# Single and paired changes in a nanobody against a putative sporulation-like protein

The target, a putative sporulation-like protein from Clostridiaceae (possibly one domain of it): MIDMSFSLNDLKSMEVIDVSIGAKIGYISDYMIDTNTFRVLSIIVSYGKVSWFFKNNCLEIPWEKIMKIGLDVILVDGSNMDLLLE

The starting binder, a nanobody (VHH): EVQLVESGGGLVQPGRSLTLSCAASGFTSDYYLDGWYRQAPGKQRELVAAIWETDPSYADSVKGRFTISRDNAKNSIYLQMNSLRPEDTALYYCARLDLDSSSDFAVWGQGTQVTVSS

Here is the predicted structure of the unmutated complex.
């Protein structure tokens, strides 16, 4: 039985994959936390690996869009989400 | 070298069933996710169902009606579509996401047409 708890830092080492479009989107760079409940609201994914080095783009993915967290990947359903590209 | 080929589409009446098949060839990885996607004219392609190892996921619009499965001995992925509706009309694509390699990450089939019309 696989332990389904991970530290937030452990998750940052996992590649985030948008299953809705079949694409790698990058790695977690930050989290959004609800300061009233202290729960994670979303992950912030940086496109640094696939962006021009002039761009530092981010995508905010609500926690409920995570389909599965594996050993080294995070699978998300990115359908109907805006892509934050800077 | 790597290839996905869909089959099984056709014209069917509402309420009927179809099974789509996807034959995979040339793949060398054991670490992948398989999925069925669909695209209706004028719309964006959308995920219908995905399977990771033995763990399936479904779009809300097809839950309870569609079933994804995989037969590793035949290198084939299936989509059982029951209780078909006119809004299921689309070109259906099979895809494999190879999680071991960045150079051949996503492979798409050519698609098979499903038309649900009375």
């Amino acid at each position: 039985m696989i332990d389904m708890s991970f530290s937030l830092n452990d998750l940052k080492s996992m590649e985030v994959i948008d299953v809705s479009i079949g694409a790698k989107i990058g790695y977690i760079s930050d989290y959004m936390i609800d300061t009233n409940t202290f729960r994670v609201l979303s992950i912030i994914v940086s496109y640094g690996k696939v962006s021009w080095f002039f761009k530092n783009n981010c995508l905010e993915i609500p926690w409920e869009k995570i389909m599965k967290i594996g050993l080294d990947v995070i699978l998300v359903d990115g359908s109907n989400m805006d892509l934050l590209l800077e | 070298e790597v290839q996905l080929v869909e089959s099984g589409g056709g014209l069917v009446q509402p309420g009927r069933s179809l099974t789509l098949s996807c034959a995979a060839s040339g793949f060398t990885s054991d670490y992948y996710l398989d999925g069925w996607y669909r695209q209706a004219p004028g719309k964006q392609r959308e995920l219908v169902a995905a399977i990771w190892e033995t763990d399936p996921s479904y779009a809300d619009s097809v839950k309870g009606r569609f079933t994804i499965s995989r037969d590793n001995a035949k290198n084939s992925i299936y989509l059982q579509m029951n209780s078909l509706r006119p809004e299921d009309t689309a070109l259906y694509y099979c895809a494999r996401l190879d999680l071991d390699s960045s150079s051949d990450f996503a492979v798409w089939g050519q698609g098979t047409q499903v038309t649900v019309s009375s």

The site spans target residues 15–24 and 67–75, each stretch made of strands and a loop. Numbering is sequential along each chain and follows no antibody scheme.

On the first stretch, binder Leu33 (CDR1) and framework Leu47 rest against target Val19. Framework Tyr37 hydrogen-bonds to that valine's backbone and touches target Ser20, while framework Trp108 meets target Ile21. In CDR3, Leu97 lies on target Gly22, and Phe105 covers target Ile17, Ala23 and Lys24. On the second stretch, binder Tyr31 (CDR1) hydrogen-bonds to target Asp72. In CDR2, Trp52 lies across target Lys68, Val73 and Leu75, and Asp55 forms a salt bridge with the same lysine.

Each design is made from, and compared with, the best one so far, called the reference. All structures and outcomes are computed, not measured, and come from evaluating the interface of predicted complexes.

## Design 1: D55T+L97R

Binder Asp55 pairs with target Lys68, and binder Leu97 sits against target Gly22. Changing both gives a large predicted loss, and the binder can no longer be placed reliably. Removing the salt bridge or putting a long, charged arginine by a mostly nonpolar patch could each be responsible.

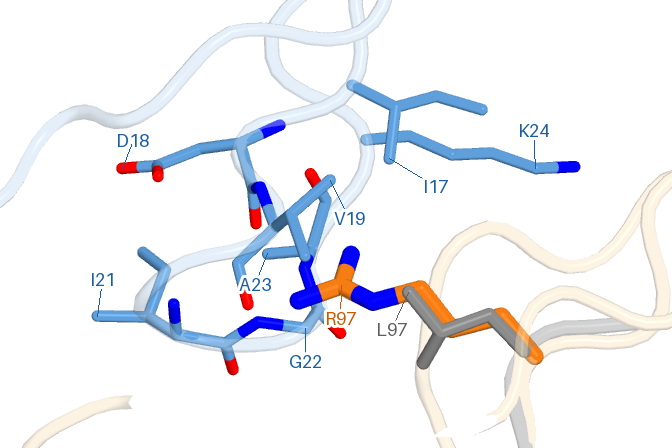
L97R is laid onto the earlier pose near target Ile17, Gly22, Ala23 and Lys24, with the old side chain gray, the new one orange and target residues blue. The close-ups each come from a single predicted structure, whose polar contacts are dashed; some don't hold up in repeat predictions, and the text doesn't count them.

## Design 2: Y31H

Binder Tyr31 leans on target Asp72 as well as hydrogen-bonding to it. Histidine here is predicted to be neutral, so the start remains the reference. His31 finds no lasting partner, and the pose shifts. Binder Leu33 and Leu47 leave target Val19, Leu33 replaces binder Trp52 on target Leu75, and framework Tyr37 and Gln44 reach target Gly22 and Ile21, respectively. These exchanges may roughly cancel.

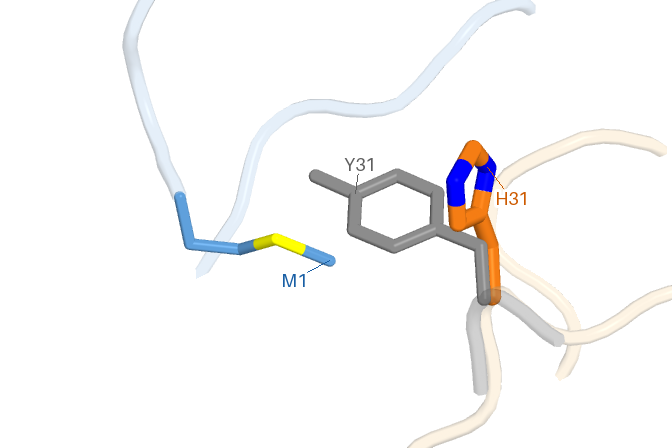
Y31H is shown with target Met1, with the old binder laid onto the new pose.

## Design 3: Y31A+A106H

Binder Tyr31 engages target Asp72, while Ala106 in CDR3 only grazes target Gly22. This design is less likely to bind, by the model. No trustworthy pose emerges, so the missing tyrosine and crowding at position 106 both remain possible causes.

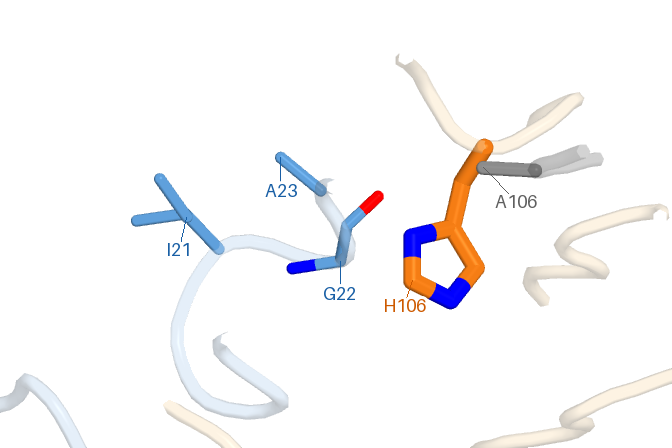
A106H is shown beside target Ile21, Gly22 and Ala23.

## Design 4: L33I+S57F

Binder Leu33 rests on target Val19, and Ser57 in CDR2 just brushes target Met67. The pair brings a predicted gain and becomes the reference. Ile33 now contacts target Leu75, Phe57 lies against target Met67 and Lys68, and binder Glu53 gains a salt bridge to that lysine. An aromatic ring plausibly suits methionine and the hydrocarbon stem of lysine better than a small serine does, although the credit cannot be divided between the changes.

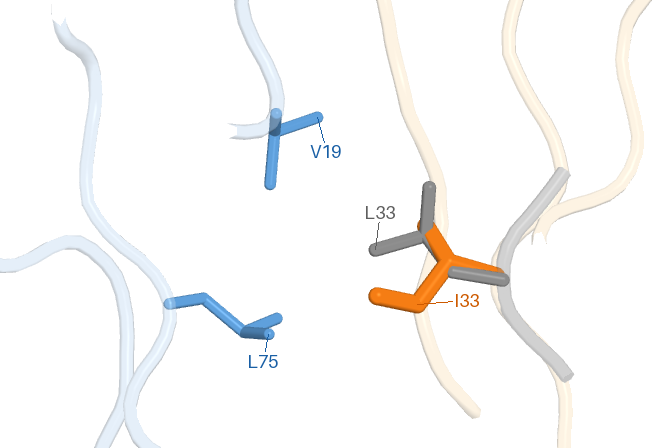
L33I is shown with target Val19 and Leu75.

## Design 5: Y31N

In the new reference, binder Tyr31 still holds target Asp72. Asparagine makes no appreciable predicted difference and is not kept. Asn31 has no stable contact with the target, but binder Tyr37 settles against target Ser20, which may compensate.

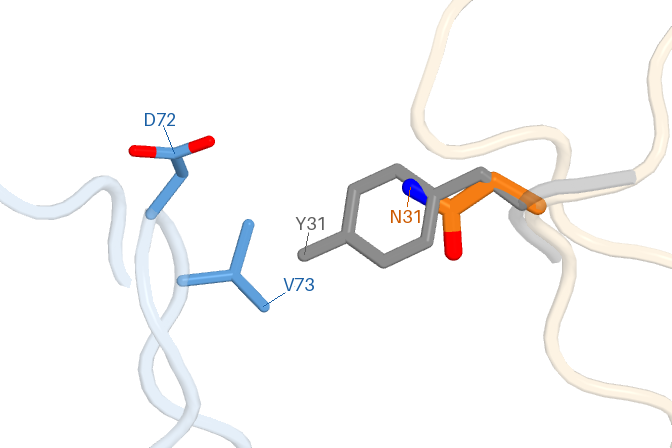
Y31N is shown near target Asp72 and Val73.

## Design 6: W52Y

Binder Trp52 spreads over target Lys68, Gly70, Val73 and Leu75. Tyrosine is predicted to be beneficial and is carried forward. Tyr52 keeps those contacts and adds a hydrogen bond to the backbone of target Leu71, though binder Glu53 loses its salt bridge. The smaller ring seems sufficient to cover the patch while bringing a hydroxyl within reach of the target loop.

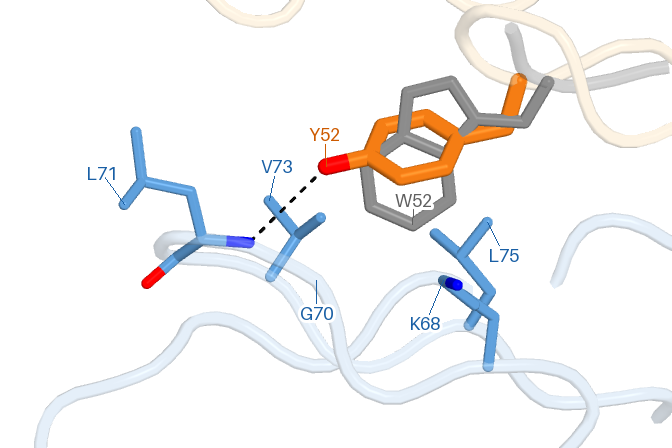
W52Y is shown among target Lys68, Gly70, Leu71, Val73 and Leu75.

## Design 7: Y52E

Binder Tyr52 covers that same patch and bonds to the backbone of target Leu71. With glutamate, the design is about as likely to bind, by the model, and tyrosine stays.

The pose shifts. Glu52 hydrogen-bonds to the backbone of target Leu71 and Asp72 and touches target Leu71 and Val73, but sits near the like charge of Asp72. Binder Glu53 and Asp55 reach target Leu71, and the backbone of binder Pro56 bonds to target Lys68. Meanwhile, binder Leu97 leaves target Gly22, and binder Phe105 leaves target Ile17 and Lys24. Gains in CDR2 appear to offset losses in CDR3.

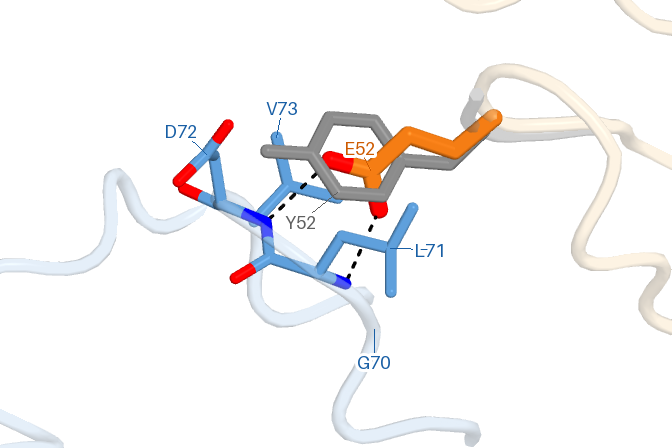
Y52E is shown with target Gly70, Leu71, Asp72 and Val73, with the old binder laid onto the new pose.

## Design 8: Y31N

Binder Tyr31, still on target Asp72, again becomes asparagine, now with tyrosine at position 52. The result is a predicted loss. Asn31 makes no lasting contact, and binder Tyr52 slips off target Gly70. The same change is neutral alongside Trp52, which suggests that the value of Tyr31 depends on the rest of the interface.

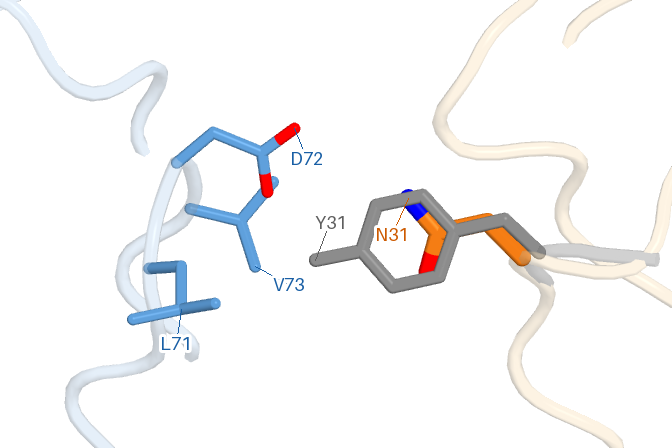
Y31N is shown beside target Leu71, Asp72 and Val73.

## Design 9: Y32L

Binder Tyr32, in CDR1, has no consistent contact with the target. Leucine makes the design more likely to bind, by the model, and this becomes the reference.

Leu32 does not engage the target either, but the CDR3 contacts change. Binder Leu97 moves from target Gly22 to Ala23 and Lys24, the backbone of binder Asp98 bonds to that lysine, and binder Phe105 gives up target Ile17 and Lys24. The benefit is probably indirect, with position 32 influencing how CDR3 sits.

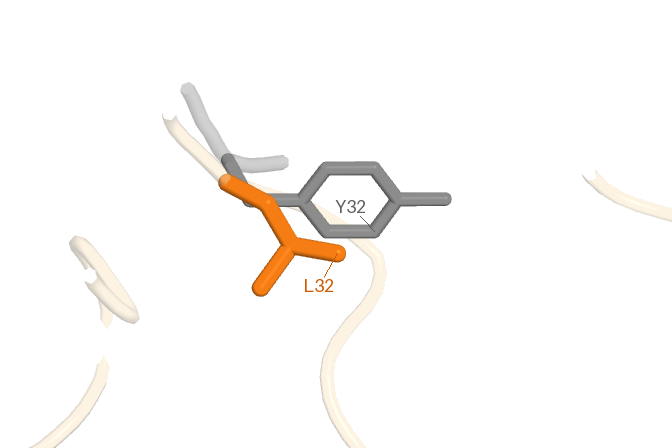
Y32L is shown with no target residue close enough to be drawn.

## Design 10: I33K+Y52V

Binder Ile33 now touches target Ile17 and Leu75, while binder Tyr52 covers target Lys68, Gly70, Val73 and Leu75. The pair is predicted to be strongly deleterious and yields no dependable pose. A charge among hydrophobic side chains is likely to be costly, and valine may be too short to replace the ring, but neither effect is isolated.

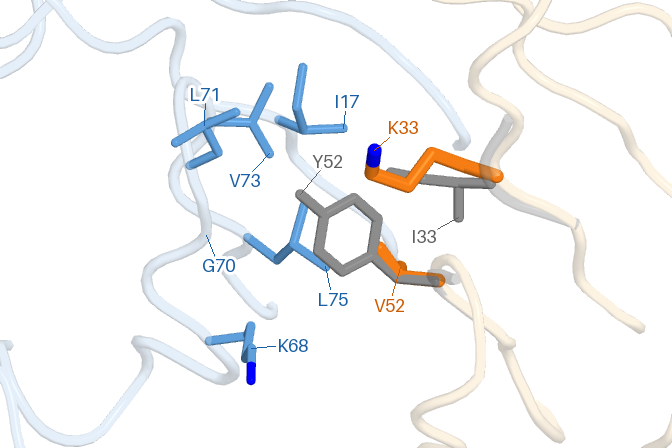
I33K+Y52V is laid onto the earlier pose near target Ile17, Lys68, Val73 and Leu75.

## Design 11: Y31N+D55S

Binder Tyr31 bonds to target Asp72, and binder Asp55 pairs with target Lys68. Replacing both leads to a predicted loss. Ser55 holds the lysine by a hydrogen bond in place of the salt bridge, Asn31 is disengaged, and binder Tyr52 again leaves target Gly70. The resemblance to design 8 suggests that Y31N could account for much of this.

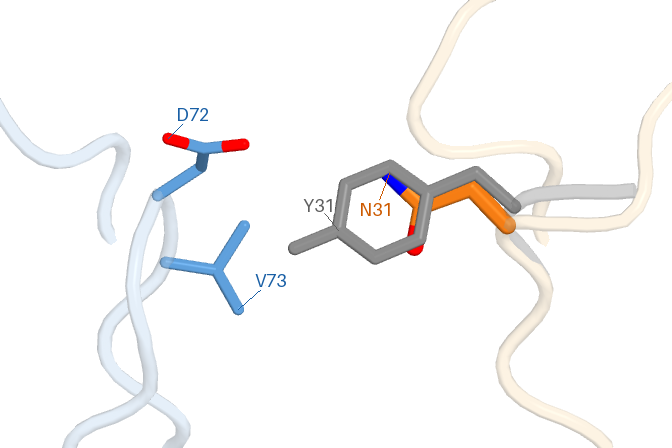
Y31N is shown with target Asp72 and Val73.

## Design 12: A106L

Binder Ala106 now lies against target Gly22, their backbones joined by a hydrogen bond. Leucine leaves the design far less likely to bind, by the model. Leu106 still touches the glycine, but the bond is gone, and binder Leu97 and Phe105 both lose target Ala23. A new contact between binder Tyr37 and target Ile21 does not make up for this. The larger side chain probably wedges the backbones apart.

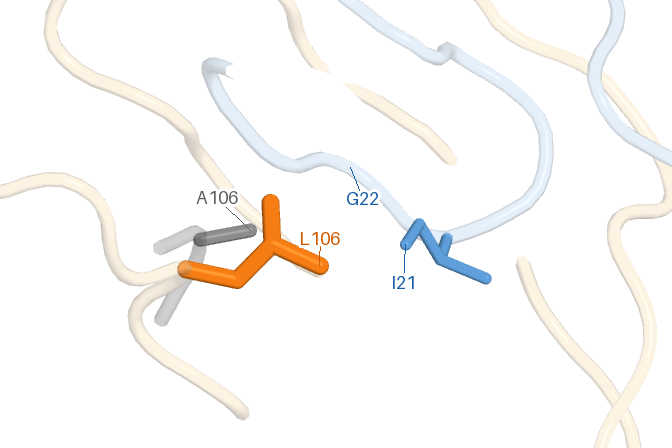
A106L is shown next to target Ile21 and Gly22.

## Design 13: Y31T

Threonine takes the place of binder Tyr31, the partner of target Asp72. The change is predicted to be deleterious. Thr31 forms no steady contact, and binder Tyr52 loses target Gly70. Threonine also carries a hydroxyl, but apparently on too short a side chain to reach the aspartate.

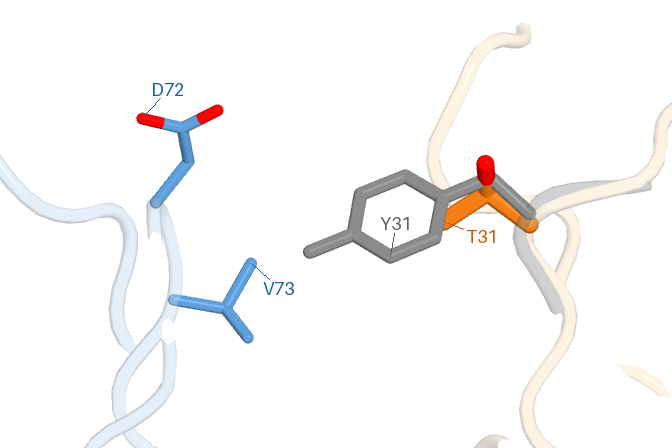
Y31T is shown near target Asp72 and Val73.

## Design 14: L97H

Binder Leu97 nestles against target Ile17, Ala23 and Lys24. A predicted loss follows its change to histidine. His97 keeps the alanine and lysine but not the isoleucine. Target Lys24 also loses its bond to the backbone of binder Asp98 and its packing against binder Asp104. A flat, polar ring probably fits this nonpolar spot less well, unsettling the loop around it.

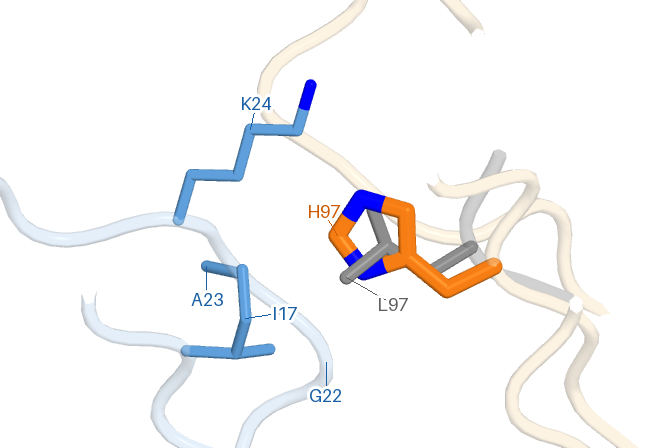
L97H is shown among target Ile17, Gly22, Ala23 and Lys24.

## Design 15: Y52A+S103W

Binder Tyr52 spans target Lys68, Gly70, Val73 and Leu75, and Ser103 in CDR3 bonds through its backbone to target Lys24. By the model, this design is less likely to bind. Ala52 merely grazes target Leu75, Trp103 preserves the backbone bond, and binder Leu97 picks up target Gly22. The missing ring at position 52 is the likelier cause, though neither change is tested alone.

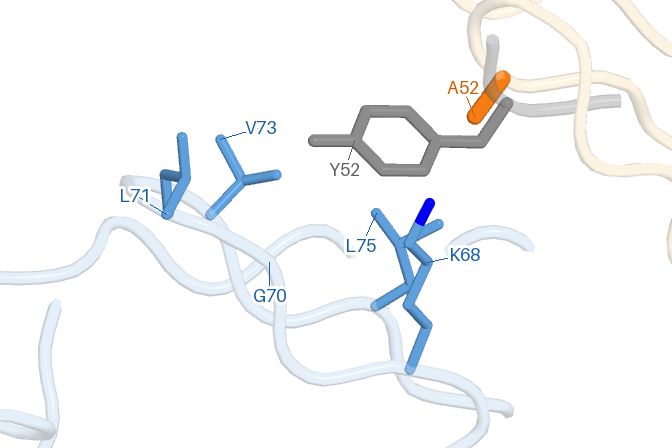
Y52A is shown with target Lys68, Gly70, Leu71, Val73 and Leu75.

## Design 16: D55Y

Binder Asp55 forms its salt bridge with target Lys68. Tyrosine is predicted to be neutral, and the reference keeps aspartate. Tyr55 lies against the lysine, so packing may be a fair substitute for charge pairing here.

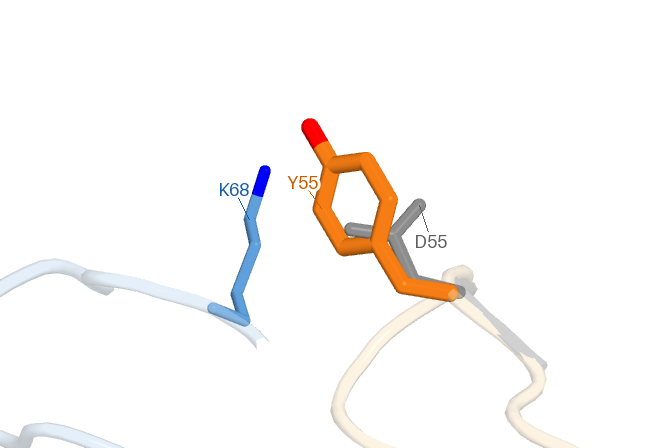
D55Y is shown beside target Lys68.

## Design 17: F57V

Binder Phe57 rests on target Met67, Lys68 and Leu75. Valine produces a predicted loss. Val57 touches the same residues, yet binder Ile33 leaves target Leu75, and binder Tyr52 leaves target Lys68 and Gly70 while bonding to target Asp72. Framework Tyr37 and Leu47 gain target Val19 and Met67, respectively. The larger ring may help keep neighboring binder residues seated on the hydrophobic patch.

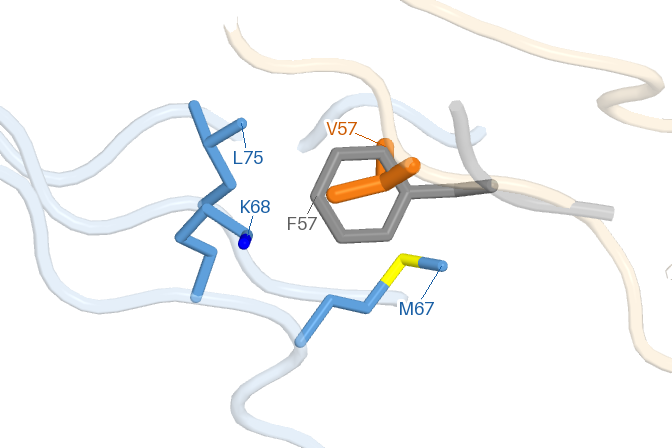
F57V is shown against target Met67, Lys68 and Leu75.

## Design 18: Y52M+L97W

Binder Tyr52 covers the patch around target Val73 and Leu75, and binder Leu97 meets target Ile17, Ala23 and Lys24. The predicted loss is large, and the binder's placement is too uncertain to read contacts from. Tryptophan may be too bulky for its spot, and methionine may not replace the ring, so both halves of the interface could be disturbed.

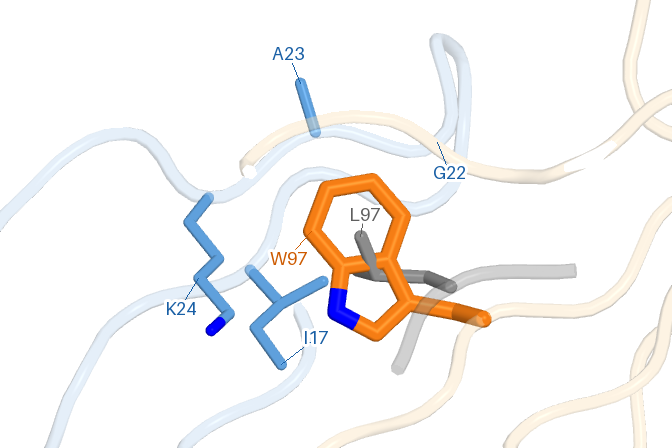
L97W is shown near target Ile17, Gly22, Ala23 and Lys24.

## The best design: Y32L+L33I+W52Y+S57F

Design 9 ranks highest, with a large predicted gain over the start and an interface modelled with moderate confidence.

Its sequence: EVQLVESGGGLVQPGRSLTLSCAASGFTSDYLIDGWYRQAPGKQRELVAAIYETDPFYADSVKGRFTISRDNAKNSIYLQMNSLRPEDTALYYCARLDLDSSSDFAVWGQGTQVTVSS

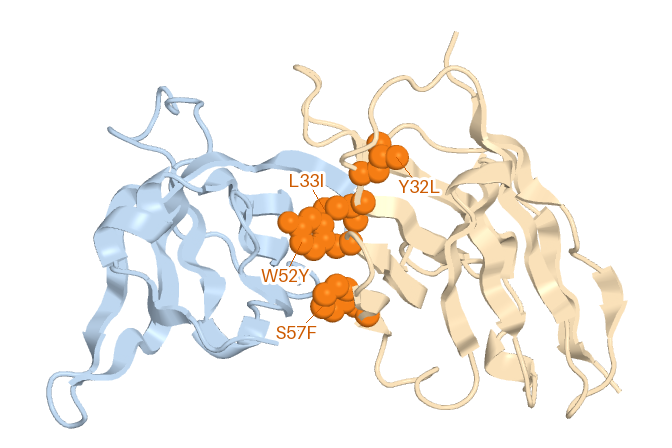
The whole final complex is shown with the target pale blue, the binder pale orange and the side chains of Y32L+L33I+W52Y+S57F as orange spheres.

## What this target wants from a binder

On the surface formed by target Met67, Lys68, Val73 and Leu75, the predictions favor aromatic cover from binder Tyr52 and Phe57, with nonpolar Ile33 bridging target Leu75 and Ile17. Glutamate at binder position 52 is tolerated, but with a shifted pose. Position 55 accepts either aspartate or tyrosine against target Lys68. At position 31, tyrosine is the only residue tried that is seen to hold target Asp72, and shorter replacements fare worse once Tyr52 is present.

Along target Gly22, Ala23 and Lys24, the predictions favor a close approach by CDR3, with hydrogen bonds from the backbone of binder Asp98, Ser101, Ser103, Asp104 and Ala106. This arrangement goes with an aliphatic Leu97, a small Ala106, and Leu32 acting without touching the target. Binder Leu99 and Phe105 add nonpolar contact, while framework Tyr37 and Leu47 hold the loop at target Val19.

The predictions argue against bulk at binder position 106, histidine at 97 and shrinking 57 to valine. Less certainly, because the evidence comes from paired changes, they also disfavor lysine at 33, arginine or tryptophan at 97, and alanine, valine or methionine at 52.